The target is a DUF192 domain-containing protein from a Dehalococcoidia bacterium.

Target sequence: MLPITQLTVTSADGESSVTLTVEIANRSDQRQRGLMFRESMDELAGMLFVFPGDRSGGFWMRNTLIPLDIAYLGADGTVLEIVHGVPLSLDILTPTQPYRYTLEVNGGWFERQGLGVGDVVAIPAGVEAR

Starting minibinder: GDPYPYFNVLTIVLTPEEIAELAAIYARYYAGEPPAGPAELERLRAIRRKFKRALKKAKDDPDLREEIKEYIRALRRLIKKVEKKLE

Computed backbone of the complex, before any changes:
């Protein structure tokens, strides 16, 4: 089982925040598996992908049945870019900037919460790539 | 998830048209849209049968077999959900 933690996403103006319960994918096999074959995910659930350093490679929807918002995060947790994953697509969804983390949540989640690019994910202490 | 160099079980089992159809059915289902009709259900059943035949042919590749089984189970559940929505 993957580790689980709470993540708070706060709007850039500080006026709203939402707390997610996320699985942590901090090893390469966990990041590659991701949310493959999940058939549902709670509205306030997700997966945080943790990398050992900044990277530029994109994500895909291989074997991924549920639509996703894929948020690329800087080392400080800032949402740099959000892309939308279509079920089963092999398109590589490459971001325009280097990132340290990726947060995957249900498709449309950011819009439904009124959150987006520039908002901040509070990365818990001790979350490290293994 | 994070890409890696690996085969895609969908391209082993299905035609490009069938992959696009399956992807659209999942997208529609999760968007809350009604099924396209009874023909969609027949298509899903045909796709699932292709995975079941592929499982019988996948002899000594445990990773491939596991992914095929995942699709067989997921398709059984999707078929049930589509059947319920068509009632």
């Amino acid at each position: 089982m993957l580790p689980i933690t709470q993540l708070t996403v706060t709007s850039a103006d500080g006026e709203s925040s939402v707390t997610l319960t996320v699985e942590i994918a901090n090893r390469s096999d966990q990041r590659q598996r991701g949310l493959m074959f999940r058939e549902s995910m709670d509205e306030l659930a997700g997966m945080l992908f943790v990398f050992p350093g900044d990277r530029s490679g994109g994500f895909w929807m291989r074997n991924t049945l549920i639509p996703l918002d894929i948020a690329y995060l800087g080392a400080d947790g800032t949402v740099l870019e959000i892309v939308h994953g279509v079920p089963l697509s092999l398109d590589i969804l490459t971001p325009t900037q280097p990132y340290r983390y990726t947060l995957e949540v249900n498709g449309g989640w950011f819009e439904r919460q009124g959150l987006g690019v520039g908002d901040v994910v509070a990365i818990p202490a001790g979350v490290e790539a293994r | 998830g994070d890409p890696y160099p690996y085969f895609n079980v969908l391209t082993i089992v299905l035609t490009p048209e069938e992959i696009a159809e399956l992807a659209a059915i999942y997208a529609r289902y999760y968007a809350g849209e009604p099924p396209a009709g009874p023909a969609e259900l027949e298509r899903l059943r045909a796709i699932r049968r292709k995975f079941k035949r592929a499982l019988k042919k996948a002899k000594d590749d445990p990773d491939l077999r596991e992914e095929i089984k995942e699709y067989i189970r997921a398709l059984r559940r999707l078929i049930k959900k589509v059947e319920k929505k068509l009632e």

All structures and effects described here come from a structural model and, though plausible, are untested predictions.

## Candidate 1

In the binder, P3->S + A74->Q replaces a loop proline resting on the target's G58, F59 and W60, and a helix 4 alanine grazing its E39 and L65. The candidate scores far below the starting design. No reliable bound arrangement emerges, so neither mutation can be singled out.

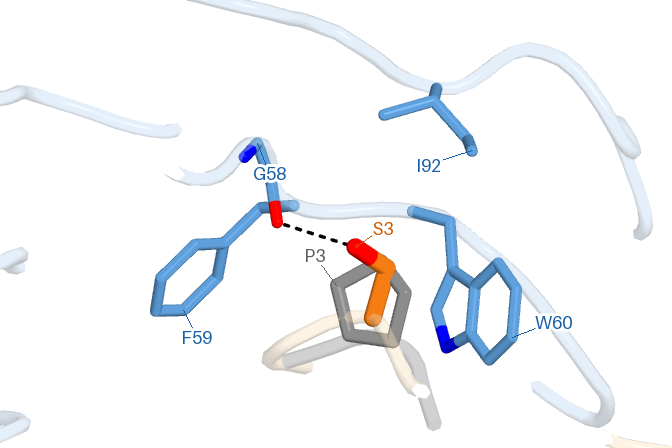
P3->S beside G58, F59 and W60, with the old side chain gray, the new one orange and target residues blue. Each close-up shows one of several predicted models, with close polar atoms joined by dashes; only those that persist from model to model count as bonds in the text.

## Candidate 2

D2->E + Y30->R alters a loop aspartate contacting the target's R31, F51, F59 and R55, and a helix 2 tyrosine lying against its E39, L65, I66 and P67 while hydrogen-bonding to E39's backbone. The modelled interaction gets much weaker. E2 adds a salt bridge to R31 but leaves both phenylalanines; R30 keeps the hydrogen bond but stops packing against E39 and L65. Polar bonds may not compensate for lost packing.

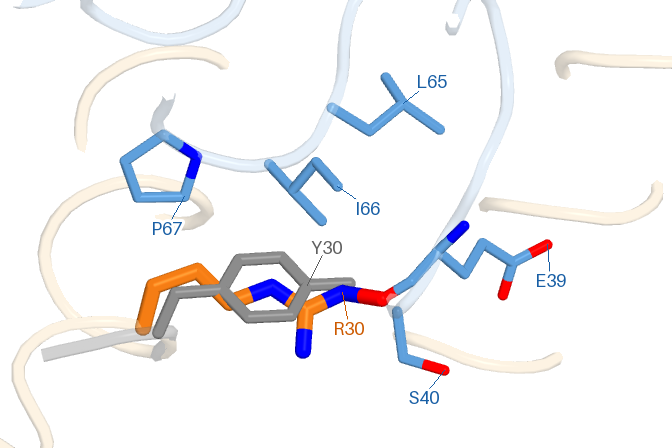
Y30->R near target E39, L65, I66 and P67.

## Candidate 3

Y4->R + Y30->I changes Y30 along with a loop tyrosine that touches the target's Q32 and hydrogen-bonds to its R62. The pair badly underperforms in silico. R4 bonds to Q32 instead, and I30 reaches only I66 and P67. Isoleucine may be too short here, though either mutation could be responsible.

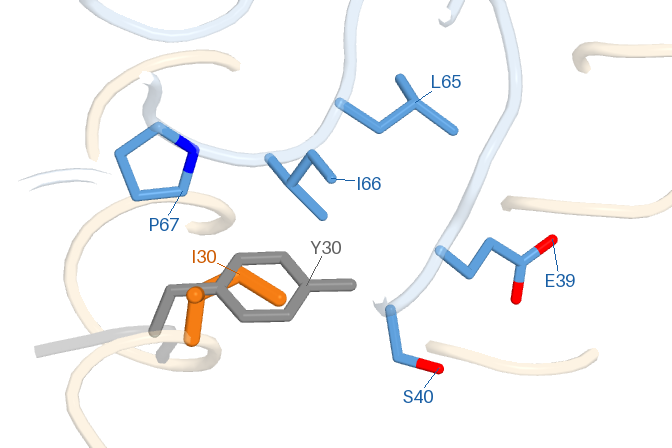
Y30->I near target E39, L65, I66 and P67.

## Candidate 4

E70->K reverses a helix 4 charge that pairs with the target's R33, on a side chain also touching its F37. The candidate scores about level with the starting design and is not kept. K70 retains only the F37 contact, suggesting the salt bridge contributes little.

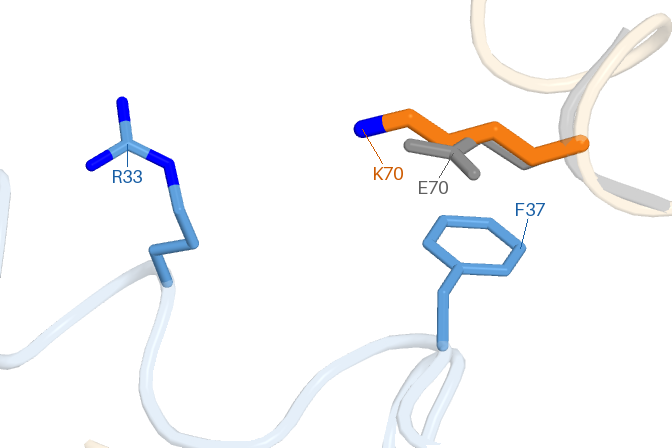
E70->K beside target R33 and F37.

## Candidate 5

L10->V shortens a helix 1 residue that leans on the target's L88. This is predicted to destabilize the complex greatly. Valine makes no lasting target contact, and the binder's Y30 trades target E39 for N106. Leucine's reach probably helps seat the binder.

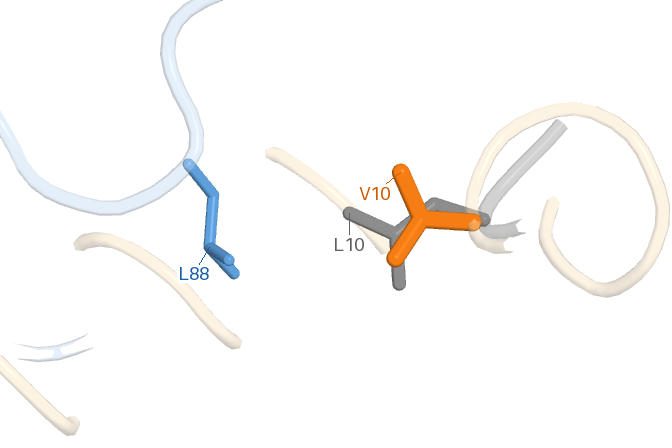
L10->V beside target L88.

## Candidate 6

D2->N + E70->M removes the charges that pair with the target's R55 and R33, respectively. The candidate outperforms the start in silico and becomes the working design. N2 gives up the aspartate's contacts and merely brushes W60, while the binder's Y4 moves from target Q32 to I92. M70 stays against F37. A nonpolar side chain may suit that ring, but the loop rearrangement could equally explain the gain.

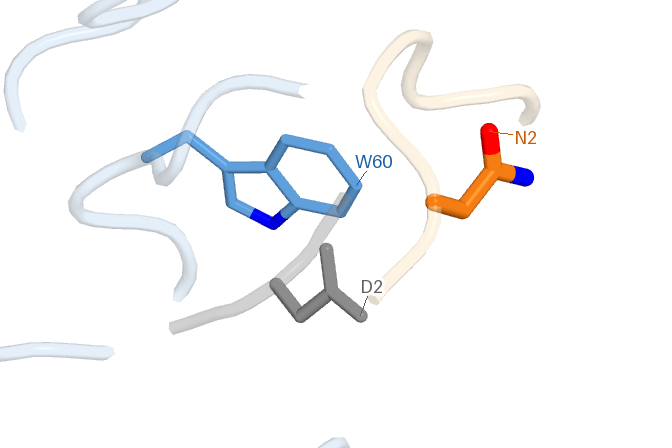
D2->N near target W60, with the old binder overlaid on the new pose.

## Candidate 7

V9->A trims a helix 1 residue that only skims the target's N63. The modelled interaction weakens sharply. A9 has no persistent target contact, and the binder's F7 loses its backbone hydrogen bond to target R62. Valine's own contact is too slight to explain this, so the effect may be indirect.

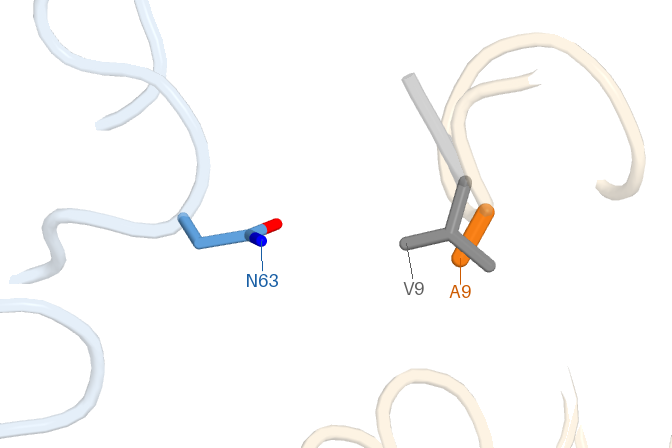
V9->A near target N63.

## Candidate 8

Y30->L puts leucine where the ring meets the target's E39, L65, I66 and P67. The result scores far below the working design. The model finds no dependable pose, suggesting that hydrophobicity alone is insufficient here.

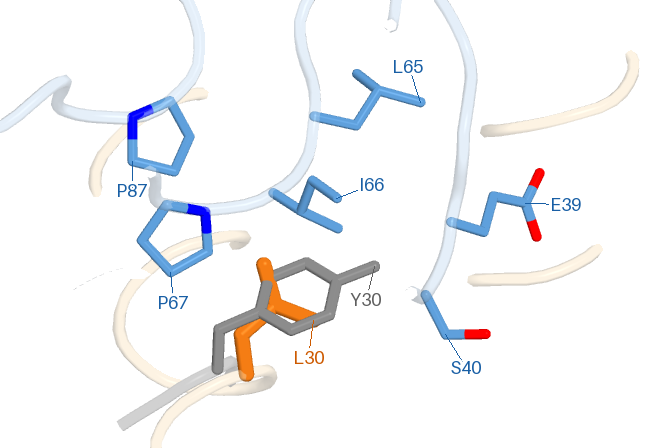
Y30->L near target E39, L65, I66 and P67.

## Candidate 9

Y30->F + Y71->F removes the hydroxyls from Y30, which bonds to the target's E39 backbone, and from Y71 in helix 4, which bonds to its N63 and touches F37 and L88. Together they are predicted to destabilize the complex severely. Both hydrogen bonds vanish; F71 keeps its packing, while F30 retains only I66 and P67. At least one hydroxyl probably matters.

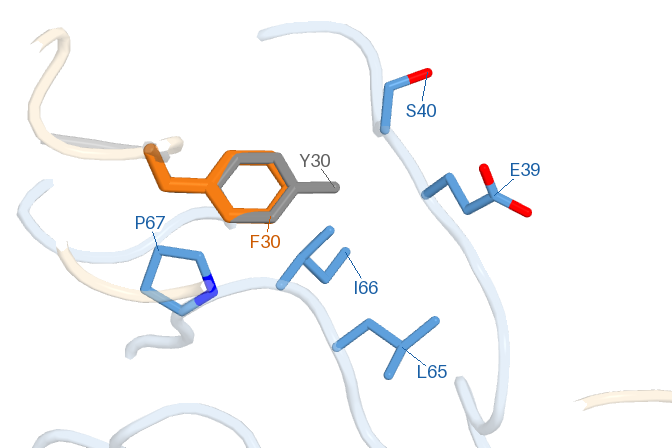
Y30->F near target E39, L65, I66 and P67.

## Candidate 10

A74->V enlarges the alanine that hardly reaches the target's E39 and L65. The modelled interaction gets stronger, and V74 joins the working design. Valine packs against both residues, probably filling a gap suited to a compact nonpolar group.

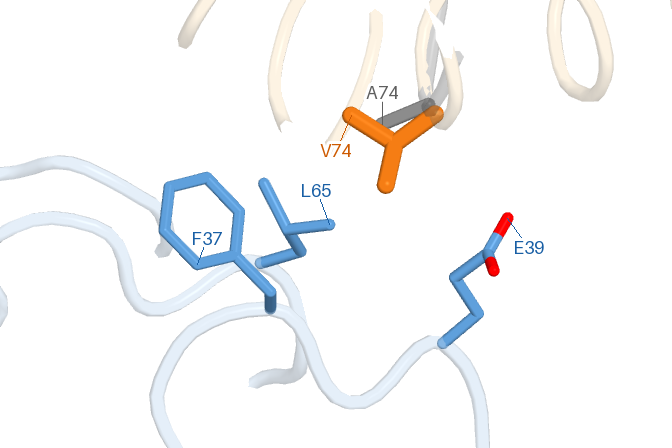
A74->V among target F37, E39 and L65.

## Candidate 11

P5->S + A23->Q changes a loop proline glancing off the target's W60 and a helix 2 alanine now only just touching its P87 and L88. The candidate scores above the working design, and both mutations carry forward. Q23 packs against L88 and hydrogen-bonds to its backbone, while S5 makes only faint contacts. The binder's Y4 gains W60 packing and a backbone bond to G58, and its E66 pairs with target R33. Glutamine's reach and a more flexible loop may both help.

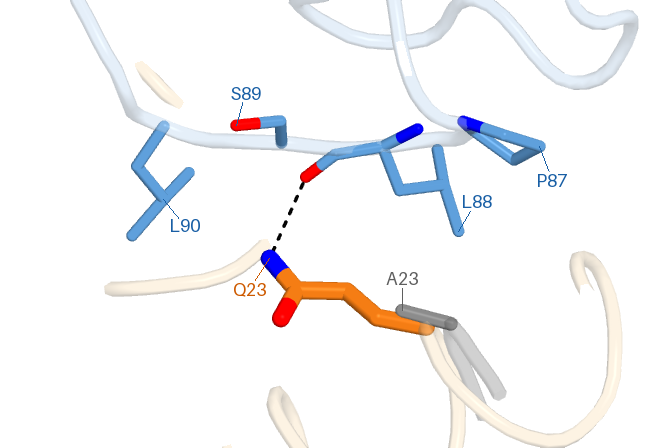
A23->Q beside target P87, L88, S89 and L90.

## Candidate 12

N8->Q lengthens a loop residue now resting on the target's W60. It underperforms the working design in silico. Q8 meets L90 instead, and the binder's E66 loses its salt bridge to R33. The shorter amide may fit better beside the tryptophan.

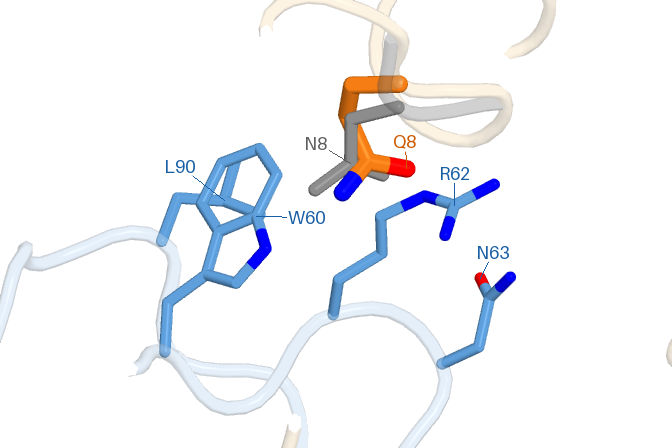
N8->Q near target W60 and L90.

## Candidate 13

P3->V + F7->L replaces the proline, now nestled against the target's R31, F51 and F59, and the phenylalanine whose backbone bonds to its R62. The modelled interaction gets weaker. Those contacts survive, and V3 adds a backbone bond to R31, although the binder's V74 loses its contact with target F37. The contacts offer no clear explanation.

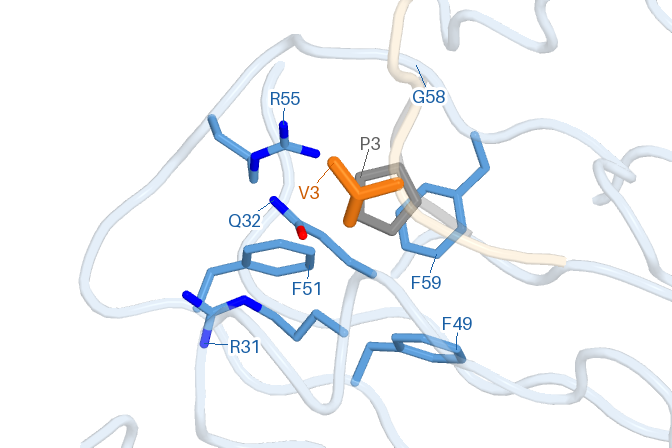
P3->V near target R31, F51 and F59.

## Candidate 14

Y26->H exchanges the helix 2 ring covering the target's L65, P87 and L88. The candidate scores far below the working design. H26 keeps these neighbors and bonds to L65's backbone, but the binder's L10 parts from L88 and its Y30 from E39. A smaller, more polar ring probably supports this hydrophobic cluster poorly.

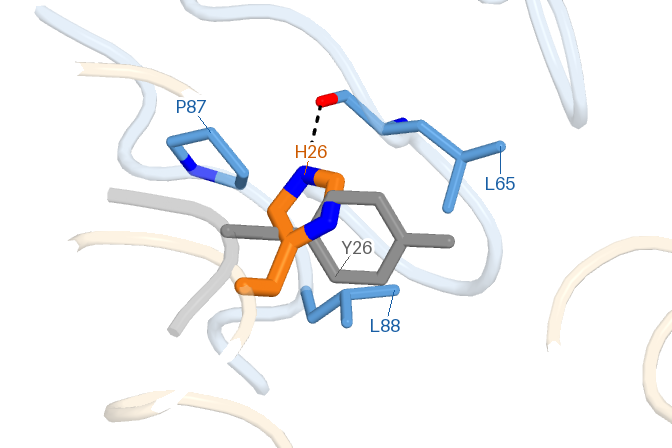
Y26->H against target L65, P87 and L88.

## Candidate 15

Y4->V + V9->S alters the tyrosine contacting the target's G58, W60 and I92, and the valine skimming its N63. The combination is predicted to destabilize the complex. V4 keeps those contacts and adds F59, S9 still grazes N63, and the binder's N8 shifts from W60 to L90. That shift also accompanies N8->Q and may signal a less favorable loop position.

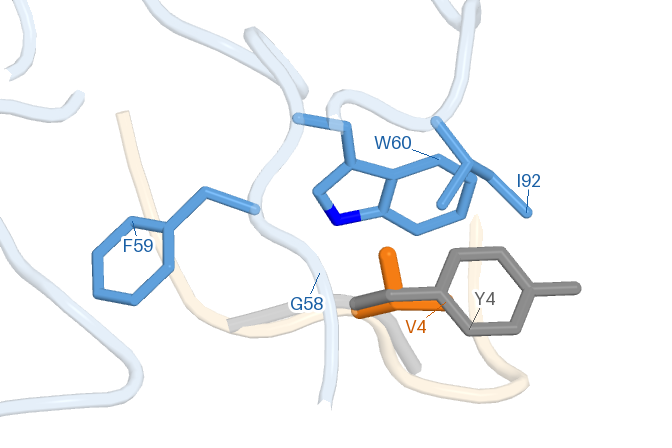
Y4->V beside target G58, F59, W60 and I92.

## Candidate 16

Y30->F + E66->F removes the hydroxyl bonded to the target's E39 backbone and the helix 4 charge paired with its R33. The modelled interaction is essentially unchanged, and the working design stays. F30 loses the hydrogen bond but packs against all of tyrosine's partners, while F66 scarcely meets R33. The ring at 30 thus seems more important than its hydroxyl. This casts suspicion on Y71->F in candidate 9, though the backgrounds differ.

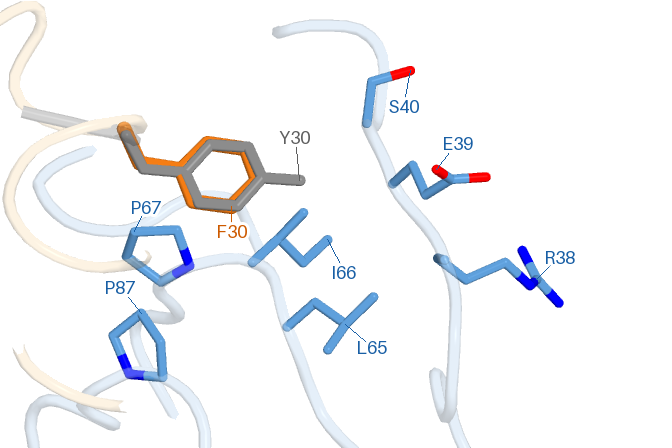
Y30->F against target E39, L65, I66 and P67.

## Candidate 17

L22->W enlarges a helix 2 residue sitting against the target's L88. It underperforms in silico by a wide margin. W22 makes only marginal contact with L88, the binder's L10 and Q23 stop packing there, and Q23 moves to target L90. The bulky ring probably pushes the cluster apart.

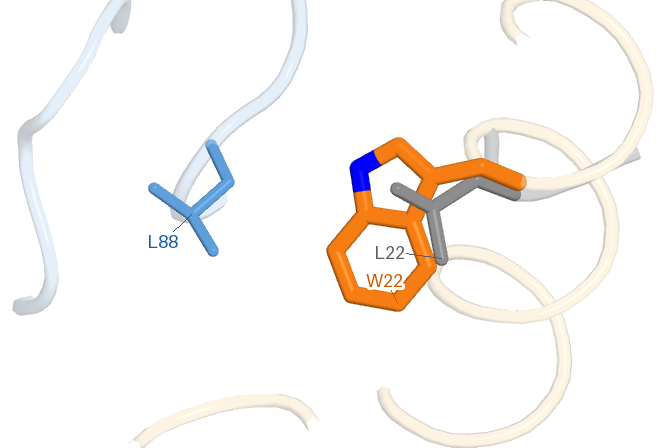
L22->W near target L88, with the old binder overlaid on the new pose.

## What the predictions favor

The best design is candidate 11, which carries D2->N + P5->S + A23->Q + E70->M + A74->V. It scores far above the start, with a confidently predicted interface.

Final sequence: GNPYSYFNVLTIVLTPEEIAELQAIYARYYAGEPPAGPAELERLRAIRRKFKRALKKAKDDPDLREEIKMYIRVLRRLIKKVEKKLE

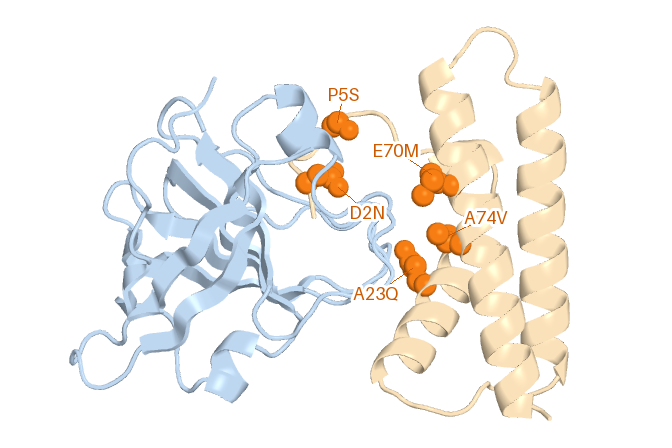
The final complex, with the target pale blue, the binder pale orange and side chains differing from the start as orange spheres.

The predictions favor close-fitting hydrophobic coverage of the target's L65, I66, P67, P87 and L88. On the binder, that means leucines at 10 and 22, tyrosine at 26 and an aromatic ring at 30, with Q23 reaching the L88 backbone. Around the target's F37 and E39, they favor compact V74, with M70 alongside and Y71 bonding to N63. The binder's E67 and R77 pair with target R62 and E39 but remain untested; salt bridges to R33 appear dispensable.

The binder's N-terminal loop does best with N2, P3, Y4, F7 and N8, which together meet target F51 and the stretch from G58 to R62, supplying backbone hydrogen bonds as well as packing. The model disfavors shrinking V9 or L10, lengthening N8, adding bulk at 22, histidine at 26 and nonaromatic residues at 30. An added hydrogen bond is a poor guide when the surrounding packing loosens.